# Reshaping a minibinder against an HPt domain-containing protein

The target is an HPt domain-containing protein from Erythrobacteraceae.

Target sequence: MKGRPPVDDPIEEETDPELRALFEQRRQASLDAVDAALASHSIDAEQKQEIAELLHQVTGVAAYFGEADLGERCRVDERRLLQSADQQETRQLLEMLRPRLAGCETPPS

Starting binder sequence: SIFKEILKILEKEVKEVVEIVEKNKGKKFYIKLDYIILLFLVLKNLIEKKKKPEKIINQINFLTDDIIKVLKELKALQ

Predicted starting complex, target first:
């Protein structure tokens, strides 16, 4: 499976609040696109492509912000989304993805 | 260093695409611009903050390749 290579070195979590805000904006853009698609009567190819691009972008940087698990989920779901032909399958993928995109807004313990 | 030269080249390219996005102002352009700026700033932090950037060359190459890909996509959308 081709994808972003594993990072072998420990990654220091990025602490710059401006960079974190930019990452969170990318994450929020993904969530907003997923919500818009789920609200649509029919999810079209353009919406799928937009969401897939946003997921690819989260995948590219998530590890640097301490979200490696989110990044891996986005990588997998990007491929599944682009391969989905069925409206029901597509909606199910997006419903499962949505809480992971939203979950980093849960307060830490 | 060669990594600093890479940053200098990429910064120039990123500034060029900012002009493209300001000229076109479509949603697709802003999505790509936001990403390329984030990629560049992450790359810059990796190069400037790590004492031994040769140990993270795979990460640097991945980010550099993705920046180049997004630059090509932005120019193609024009």
């Amino acid at each position: 499976m081709k994808g972003r290579p594993p990072v072998d070195d420990p990654i220091e979590e990025e602490t710059d609040p401006e960079l974190r805000a930019l990452f969170e904006q990318r994450r929020q853009a993904s969530l907003d696109a997923v919500d818009a698609a789920l609200a649509s009567h029919s999810i079209d190819a353009e919406q799928k492509q937009e969401i897939a691009e946003l997921l690819h972008q989260v995948t590219g940087v998530a590890a640097y912000f301490g979200e490696a698990d989110l990044g891996e989920r986005c990588r997998v779901d990007e491929r599944r989304l682009l391969q989905s032909a069925d409206q029901q399958e597509t909606r199910q993928l997006l419903e499962m993805l949505r809480p992971r995109l939203a979950g980093c807004e849960t307060p830490p313990s | 260093s060669i990594f600093k030269e890479i940053l200098k080249i990429l910064e120039k390219e990123v500034k060029e695409v900012v002009e493209i996005v300001e000229k076109n102002k479509g949603k697709k352009f802003y999505i790509k611009l936001d990403y390329i700026i984030l990629l560049f700033l992450v790359l810059k932090n990796l190069i400037e903050k790590k004492k031994k950037p040769e140990k993270i060359i795979n990460q640097i190459n991945f980010l550099t390749d993705d920046i180049i890909k997004v630059l090509k996509e932005l120019k193609a959308l024009q």

Every structure and binding outcome here comes from computation rather than measurement.

## 1. L38N and N45S

Together, L38N and N45S render the binder far less sticky in the prediction. In the binder's second helix, L38 originally rests against target V61, and N45 hydrogen-bonds to target E14. The candidate cannot be placed reliably, so the loss of a hydrophobic contact is only a possible cause. The starting design remains the incumbent.

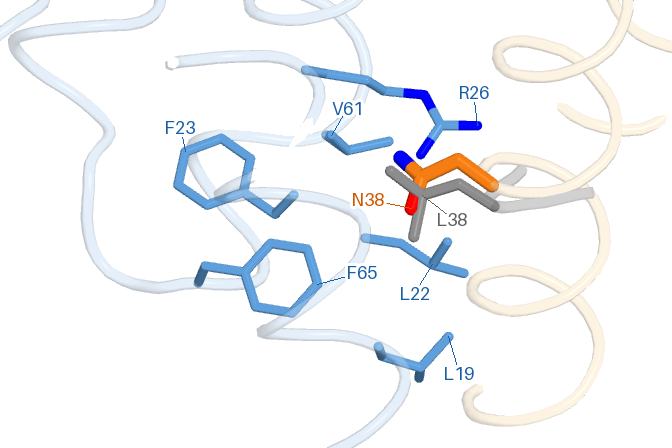
L38N, with the old side chain gray, the new one orange, and target L19, L22, F23, R26, V61 and F65 blue. The close-ups each come from a single predicted structure, whose polar contacts are dashed; only those that persist from model to model count as bonds in the text.

## 2. L38R and V42I

With L38R and V42I, the binder likely ranks far below the incumbent. Arginine brings charge to the position facing target V61, while isoleucine enlarges the side chain against target Y64 and F65. No dependable pose emerges, though a nonpolar patch would plausibly resist the charge.

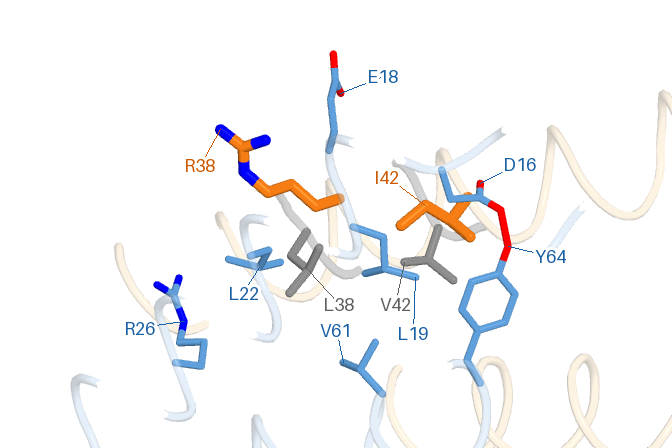
L38R and V42I, with target L19, L22, V61 and Y64.

## 3. L38F and F40Y

The L38F, F40Y variant should bind far more tightly than the incumbent. Where leucine met target V61, phenylalanine reaches L19, L22, F23, R26, V61 and F65, suggesting that the ring fills a largely hydrophobic pocket between helices. Binder position 40 makes no lasting contact before or after, although its contribution cannot be separated.

The binder shifts, its Y35 gaining hydrogen bonds to the backbone of target H56 and G60, and its L39 settling against G60. Both replacements carry forward.

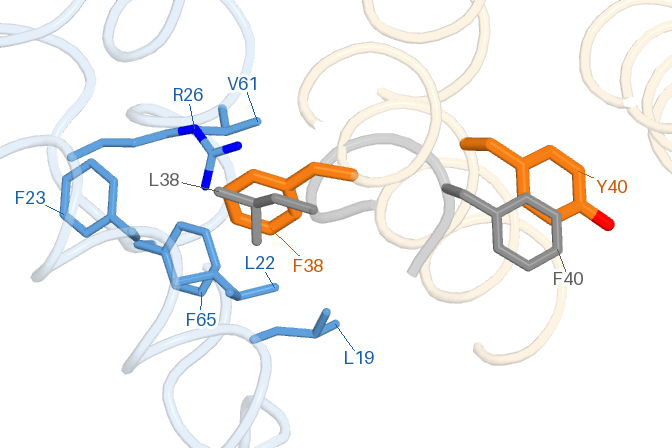
L38F and F40Y, with target L19, L22, F23, R26, V61 and F65.

## 4. E13L and Y35F

The pair E13L and Y35F seems to hurt predicted binding. Without its hydroxyl, binder residue 35 keeps touching target Q57 but loses its hydrogen bonds to the H56 and G60 backbone. Position 13, in the binder's first helix, has no stable target partner either way. Either replacement could be responsible, and neither is kept.

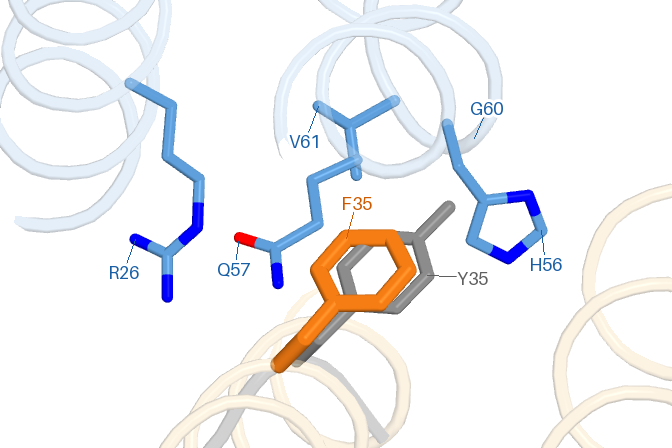
Y35F, with target H56, Q57 and G60.

## 5. Y35F and F62K

Against the incumbent, the candidate with Y35F and F62K is predicted to bind far worse. Binder F35 lies against target Q57 and V61, again without backbone bonds. In the binder's third helix, F62 covered target T59 and G60, whereas lysine only grazes Y64 in a shifted pose. A flat ring probably suits the surface over a glycine better than a flexible, charged chain.

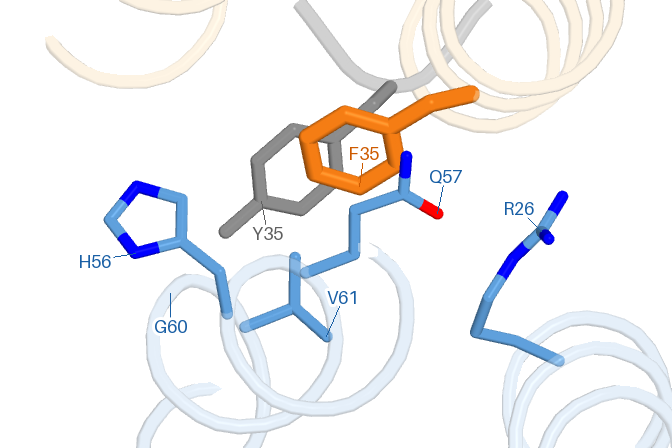
Y35F, with target H56, Q57, G60 and V61.

## 6. K52Y and D66H

After K52Y and D66H, the computed affinity is much lower. Binder D66 touched and hydrogen-bonded to target H56, an attachment that histidine does not maintain here. Binder loop residue 52 has no persistent contact in either form. The pose changes, bringing binder I2 and I9 onto target Y64 and G60 and breaking the backbone bonds made by binder Y35.

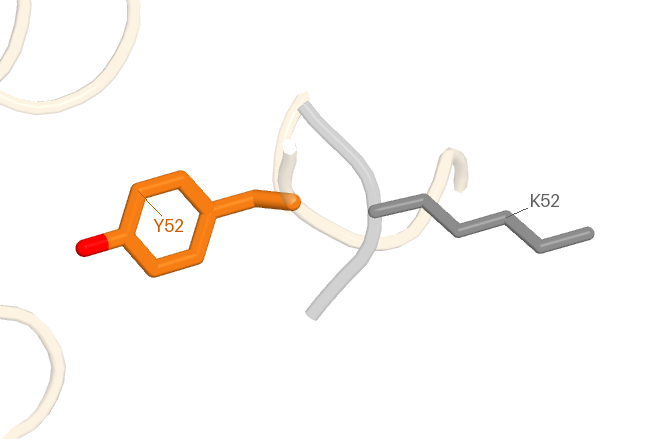
K52Y, with the old binder laid onto the new pose and no target residue near enough to draw.

## 7. L41K and T64V

As modelled, L41K and T64V leave the binder far less sticky. Binder L41 leaned on target L19, which lysine hardly reaches in this candidate, and binder position 64 stays out of regular contact. The binder moves, and its Y35 and L39 lose their hold on target G60. The contacts do not reveal which replacement drives the move.

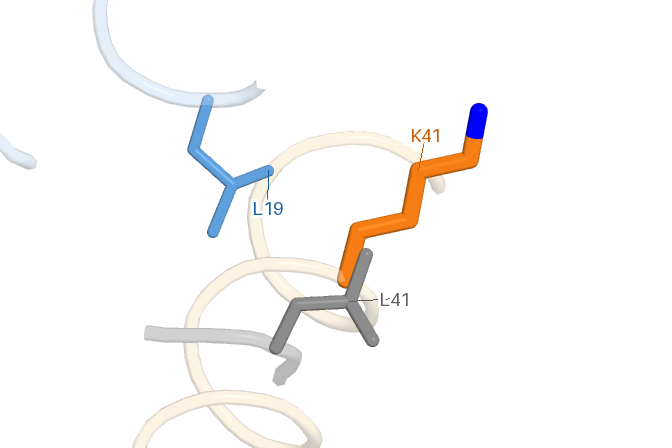
L41K, with target L19.

## 8. Y35N and L39T

With Y35N and L39T, the candidate is expected to rank far below the incumbent. Asparagine retains contact with target Q57 but loses the H56 and G60 backbone. Threonine leaves target G60 and only brushes V61 as the pose shifts. These smaller, polar side chains probably cover the helix surface too sparsely.

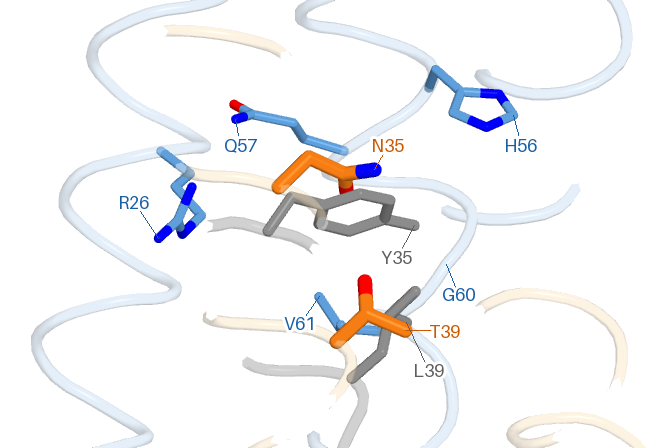
Y35N and L39T, with target H56, Q57, G60 and V61.

## 9. D34N and Q59M

The D34N, Q59M variant is predicted to bind much less tightly. Binder residue 34 exchanges its salt bridge with target R26 for a hydrogen bond from its own backbone. Binder Q59 bonded to the backbone of target G60, while methionine, lacking an amide, merely skims Y64. Either loss might explain the displaced pose.

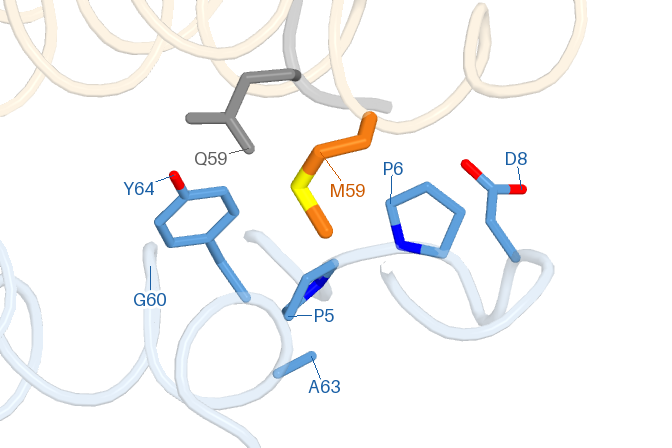
Q59M, with target G60, A63 and Y64.

## 10. F62V and D66P

Introducing F62V and D66P appears to damage modelled binding severely. The incumbent uses these positions to engage target T59, G60 and H56, and the candidate yields no trustworthy pose. Valine offers less surface, and proline may distort the third helix as well as removing a hydrogen-bonding group.

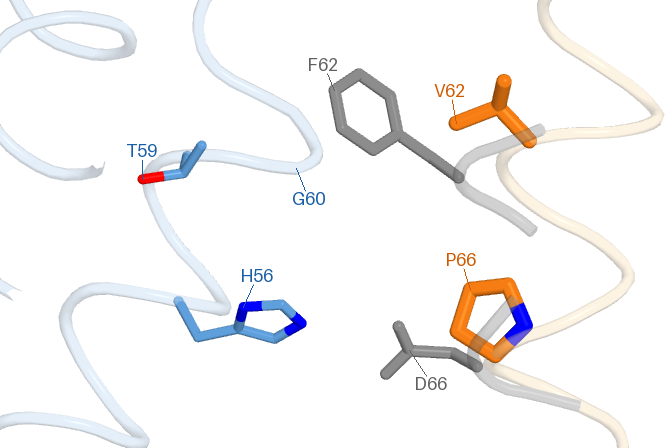
F62V and D66P, with target H56, T59 and G60.

## 11. L41I and K52Y

Relative to the incumbent, L41I with K52Y gives far worse predicted binding. Isoleucine nearly loses leucine's contact with target L19, and binder Y52 again finds no steady partner. Binder I2 and I9 move onto the target as in candidate 6, which casts suspicion on the shared K52Y without isolating it.

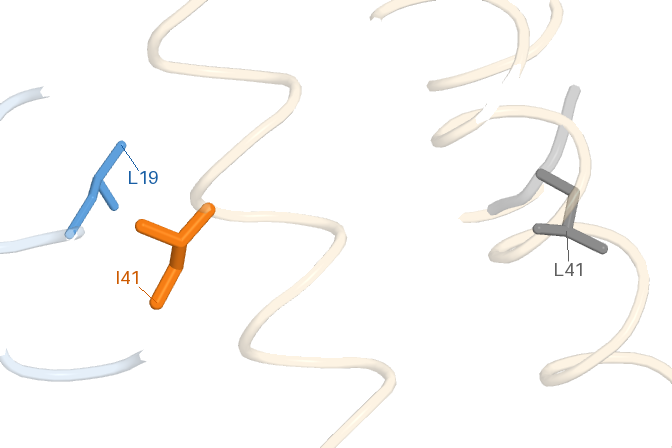
L41I and target L19, with the old binder laid onto the new pose.

## 12. K32E and Y35A

After K32E and Y35A, the expected affinity is far lower. Binder loop residue K32 formed a salt bridge with target E53, and glutamate puts a like charge there instead. Alanine at 35 keeps only the contact with target Q57. Repulsion and lost aromatic surface may both contribute.

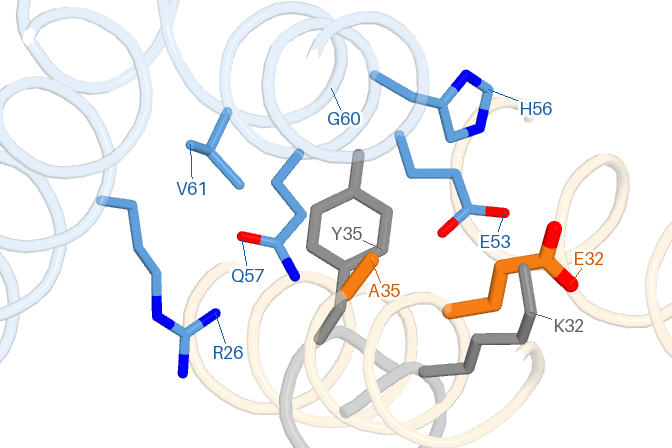
Y35A and K32E, with target E53, H56, Q57 and G60.

## 13. L33K and Y35F

In the prediction, L33K and Y35F make the binder stickier. Binder F35 gives up tyrosine's backbone bonds and rests on target R26 and Q57, while position 33 has no regular contact before or after. Binder N45 gains contact with target L19, and binder F62 with target H56, although the salt bridge from binder D34 to target R26 disappears.

Y35F also appeared in candidates 4 and 5, so the accompanying replacement evidently matters and the hydroxyl is dispensable here. The contacts do not clearly explain the gain. Both replacements enter the incumbent.

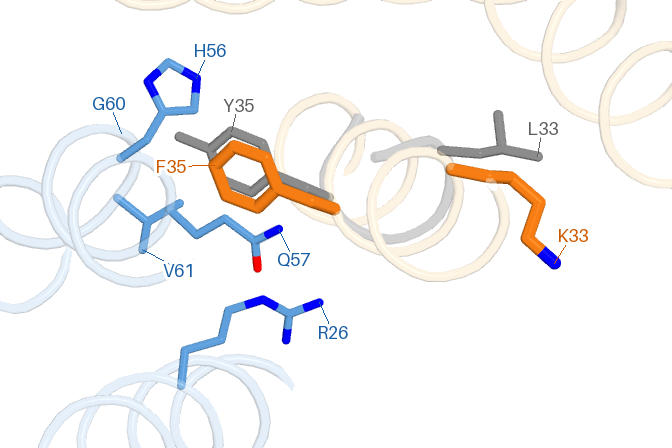
Y35F and L33K, with target R26, H56 and Q57.

## 14. N45D and K49V

With N45D and K49V, the binder likely falls far below the incumbent. Aspartate preserves asparagine's contacts with target L19 and Y64, including the hydrogen bond to Y64, but brings negative charge near target D16. Valine loses lysine's bond to the target E14 backbone, and the pose shifts. A more negative binder surface probably suits this acidic stretch poorly.

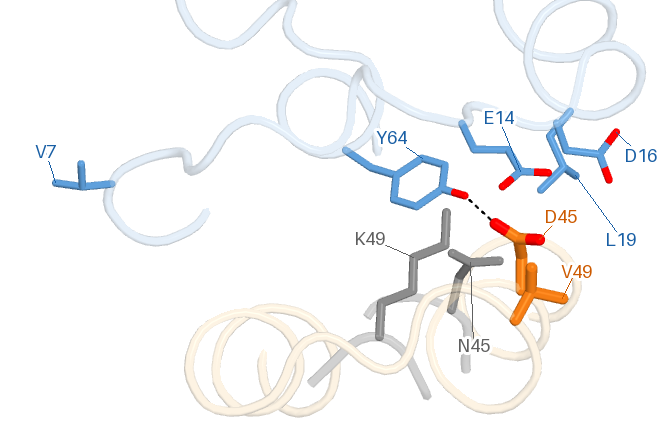
N45D and K49V, with target E14, D16, L19 and Y64.

## 15. L39Y and D66H

The L39Y, D66H variant is expected to bind far less tightly. Tyrosine extends leucine's contact with target G60 to Q57 and V61 and bonds to the H56 and Q57 backbone. Binder H66 keeps the hydrogen bond to target H56. Yet the binder shifts, pulling its F38 and L41 off target L19, so the local gains may come at the expense of the wider fit.

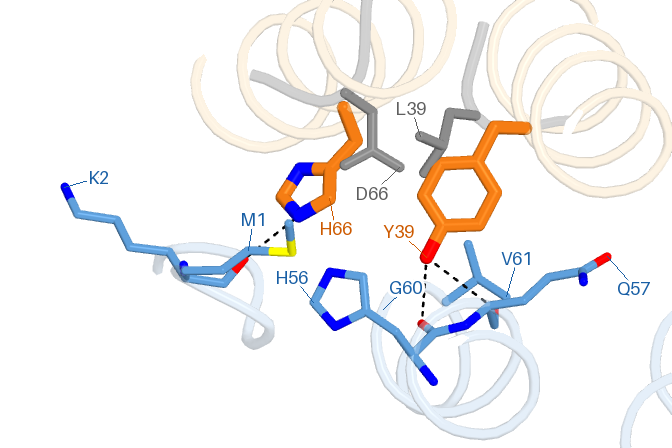
L39Y and D66H, with target H56, Q57, G60 and V61.

## 16. D34W and N45E

Combining D34W and N45E seems to weaken computed binding sharply. Binder D34 only brushed target R26, whereas binder N45 touched target L19 and bonded to Y64. With no reliable pose, added bulk at 34 and another acid near target D16 remain tentative explanations.

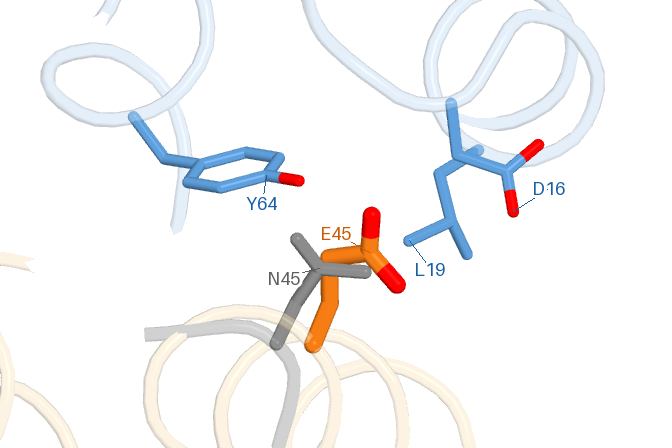
N45E, with target D16, L19 and Y64.

## 17. L41K and K69L

Compared with the incumbent, the candidate with L41K and K69L is predicted to bind better. Lysine keeps leucine's contact with target L19 and adds a salt bridge to E18, as befits a hydrocarbon chain with a charged tip. Binder position 69 loses a glancing contact with target H56, while binder Y30 settles onto target A52 and E53 and bonds to the A52 backbone.

L41K formed no such bridge in candidate 7, so its value may depend on the surrounding sequence, and K69L may share the credit. Both are kept.

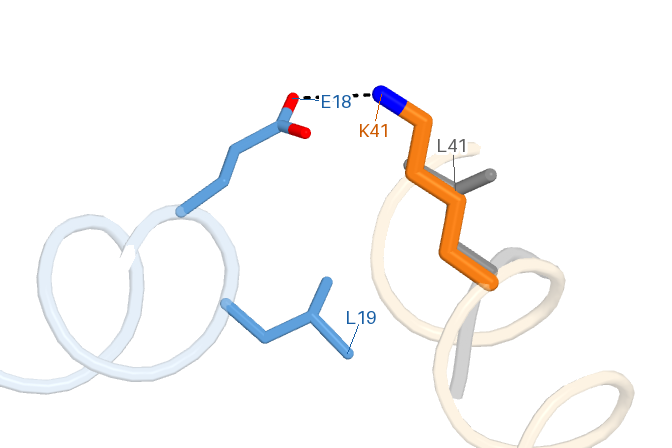
L41K, with target E18 and L19.

## 18. F35S and K41L

After F35S and K41L, the modelled affinity is much lower. Serine retains target Q57 but loses the ring's contact with H56, and leucine retains target L19 but forfeits the E18 salt bridge. Binder Y30 also lifts off target A52 and E53 as the pose changes. These losses plausibly add up.

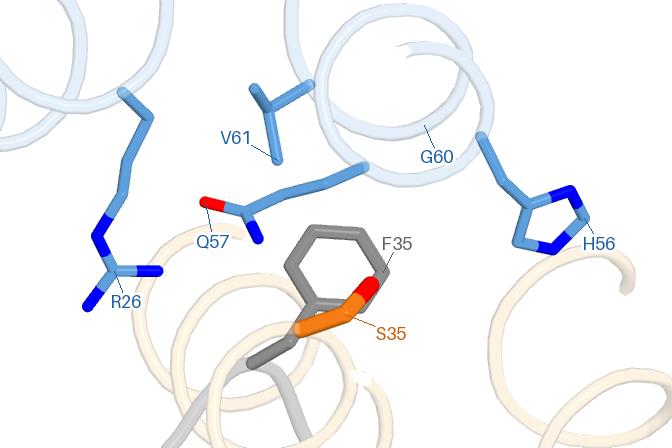
F35S, with target H56 and Q57.

## 19. F38Y and N61K

F38Y and N61K are predicted to render the binder far less sticky. Tyrosine keeps most of phenylalanine's contacts and bonds to the backbone of target L19 and F23, but no longer packs against F23. Binder position 61 has no steady contact either way, and binder F62 loses target H56. The pocket may accommodate a hydroxyl poorly, although N61K cannot be ruled out. The incumbent stands.

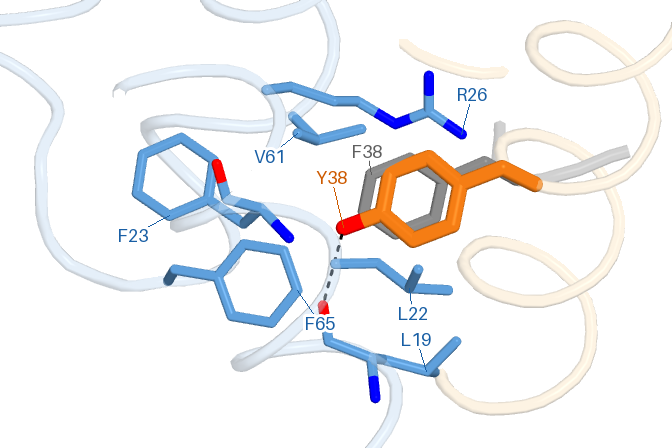
F38Y, with target L19, L22, F23, R26, V61 and F65.

## What the target wants from a binder

The best design is candidate 17, which carries L33K, Y35F, L38F, F40Y, L41K and K69L and is predicted to bind far better than the start.

Final binder sequence: SIFKEILKILEKEVKEVVEIVEKNKGKKFYIKKDFIIFLYKVLKNLIEKKKKPEKIINQINFLTDDIILVLKELKALQ

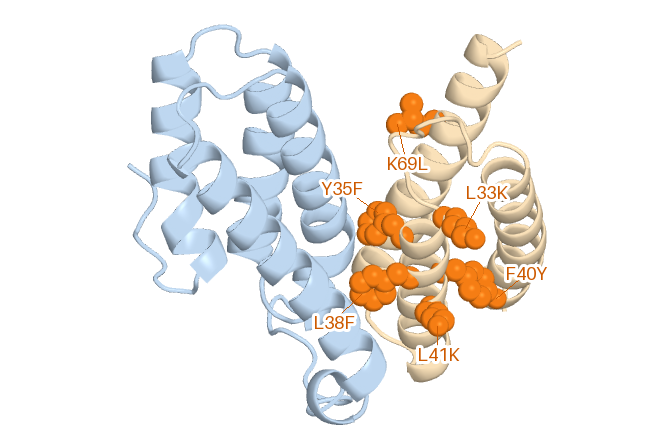
The whole final complex, with the target pale blue, the binder pale orange and side chains that differ from the start as orange spheres.

The predictions favor a nonpolar center on the binder's second helix: phenylalanine at 38 in the pocket around target L19, F23, V61 and F65, an aromatic ring at 35 against target H56 and Q57, and leucine at 39 over target G60. Binder V42 and L46 add contact with target Y64. On the third helix, they favor a ring at 62 and hydrogen-bonding groups at 59 and 66, facing target G60 and H56.

Around this center, they favor lysines that meet the target's acids: binder K32 with target E53, K41 with E18, and K49 with D16. The binder's neutral N45 bonds to target D16 and Y64, and its Y30 bonds to target E78 and the A52 backbone.

They disfavor polar groups at binder position 38, small side chains at 35, acids at 32 or 45, threonine or tyrosine at 39, tyrosine at 52, and the loss of F62 or D66. Because replacements come in pairs, each of these preferences is an inference.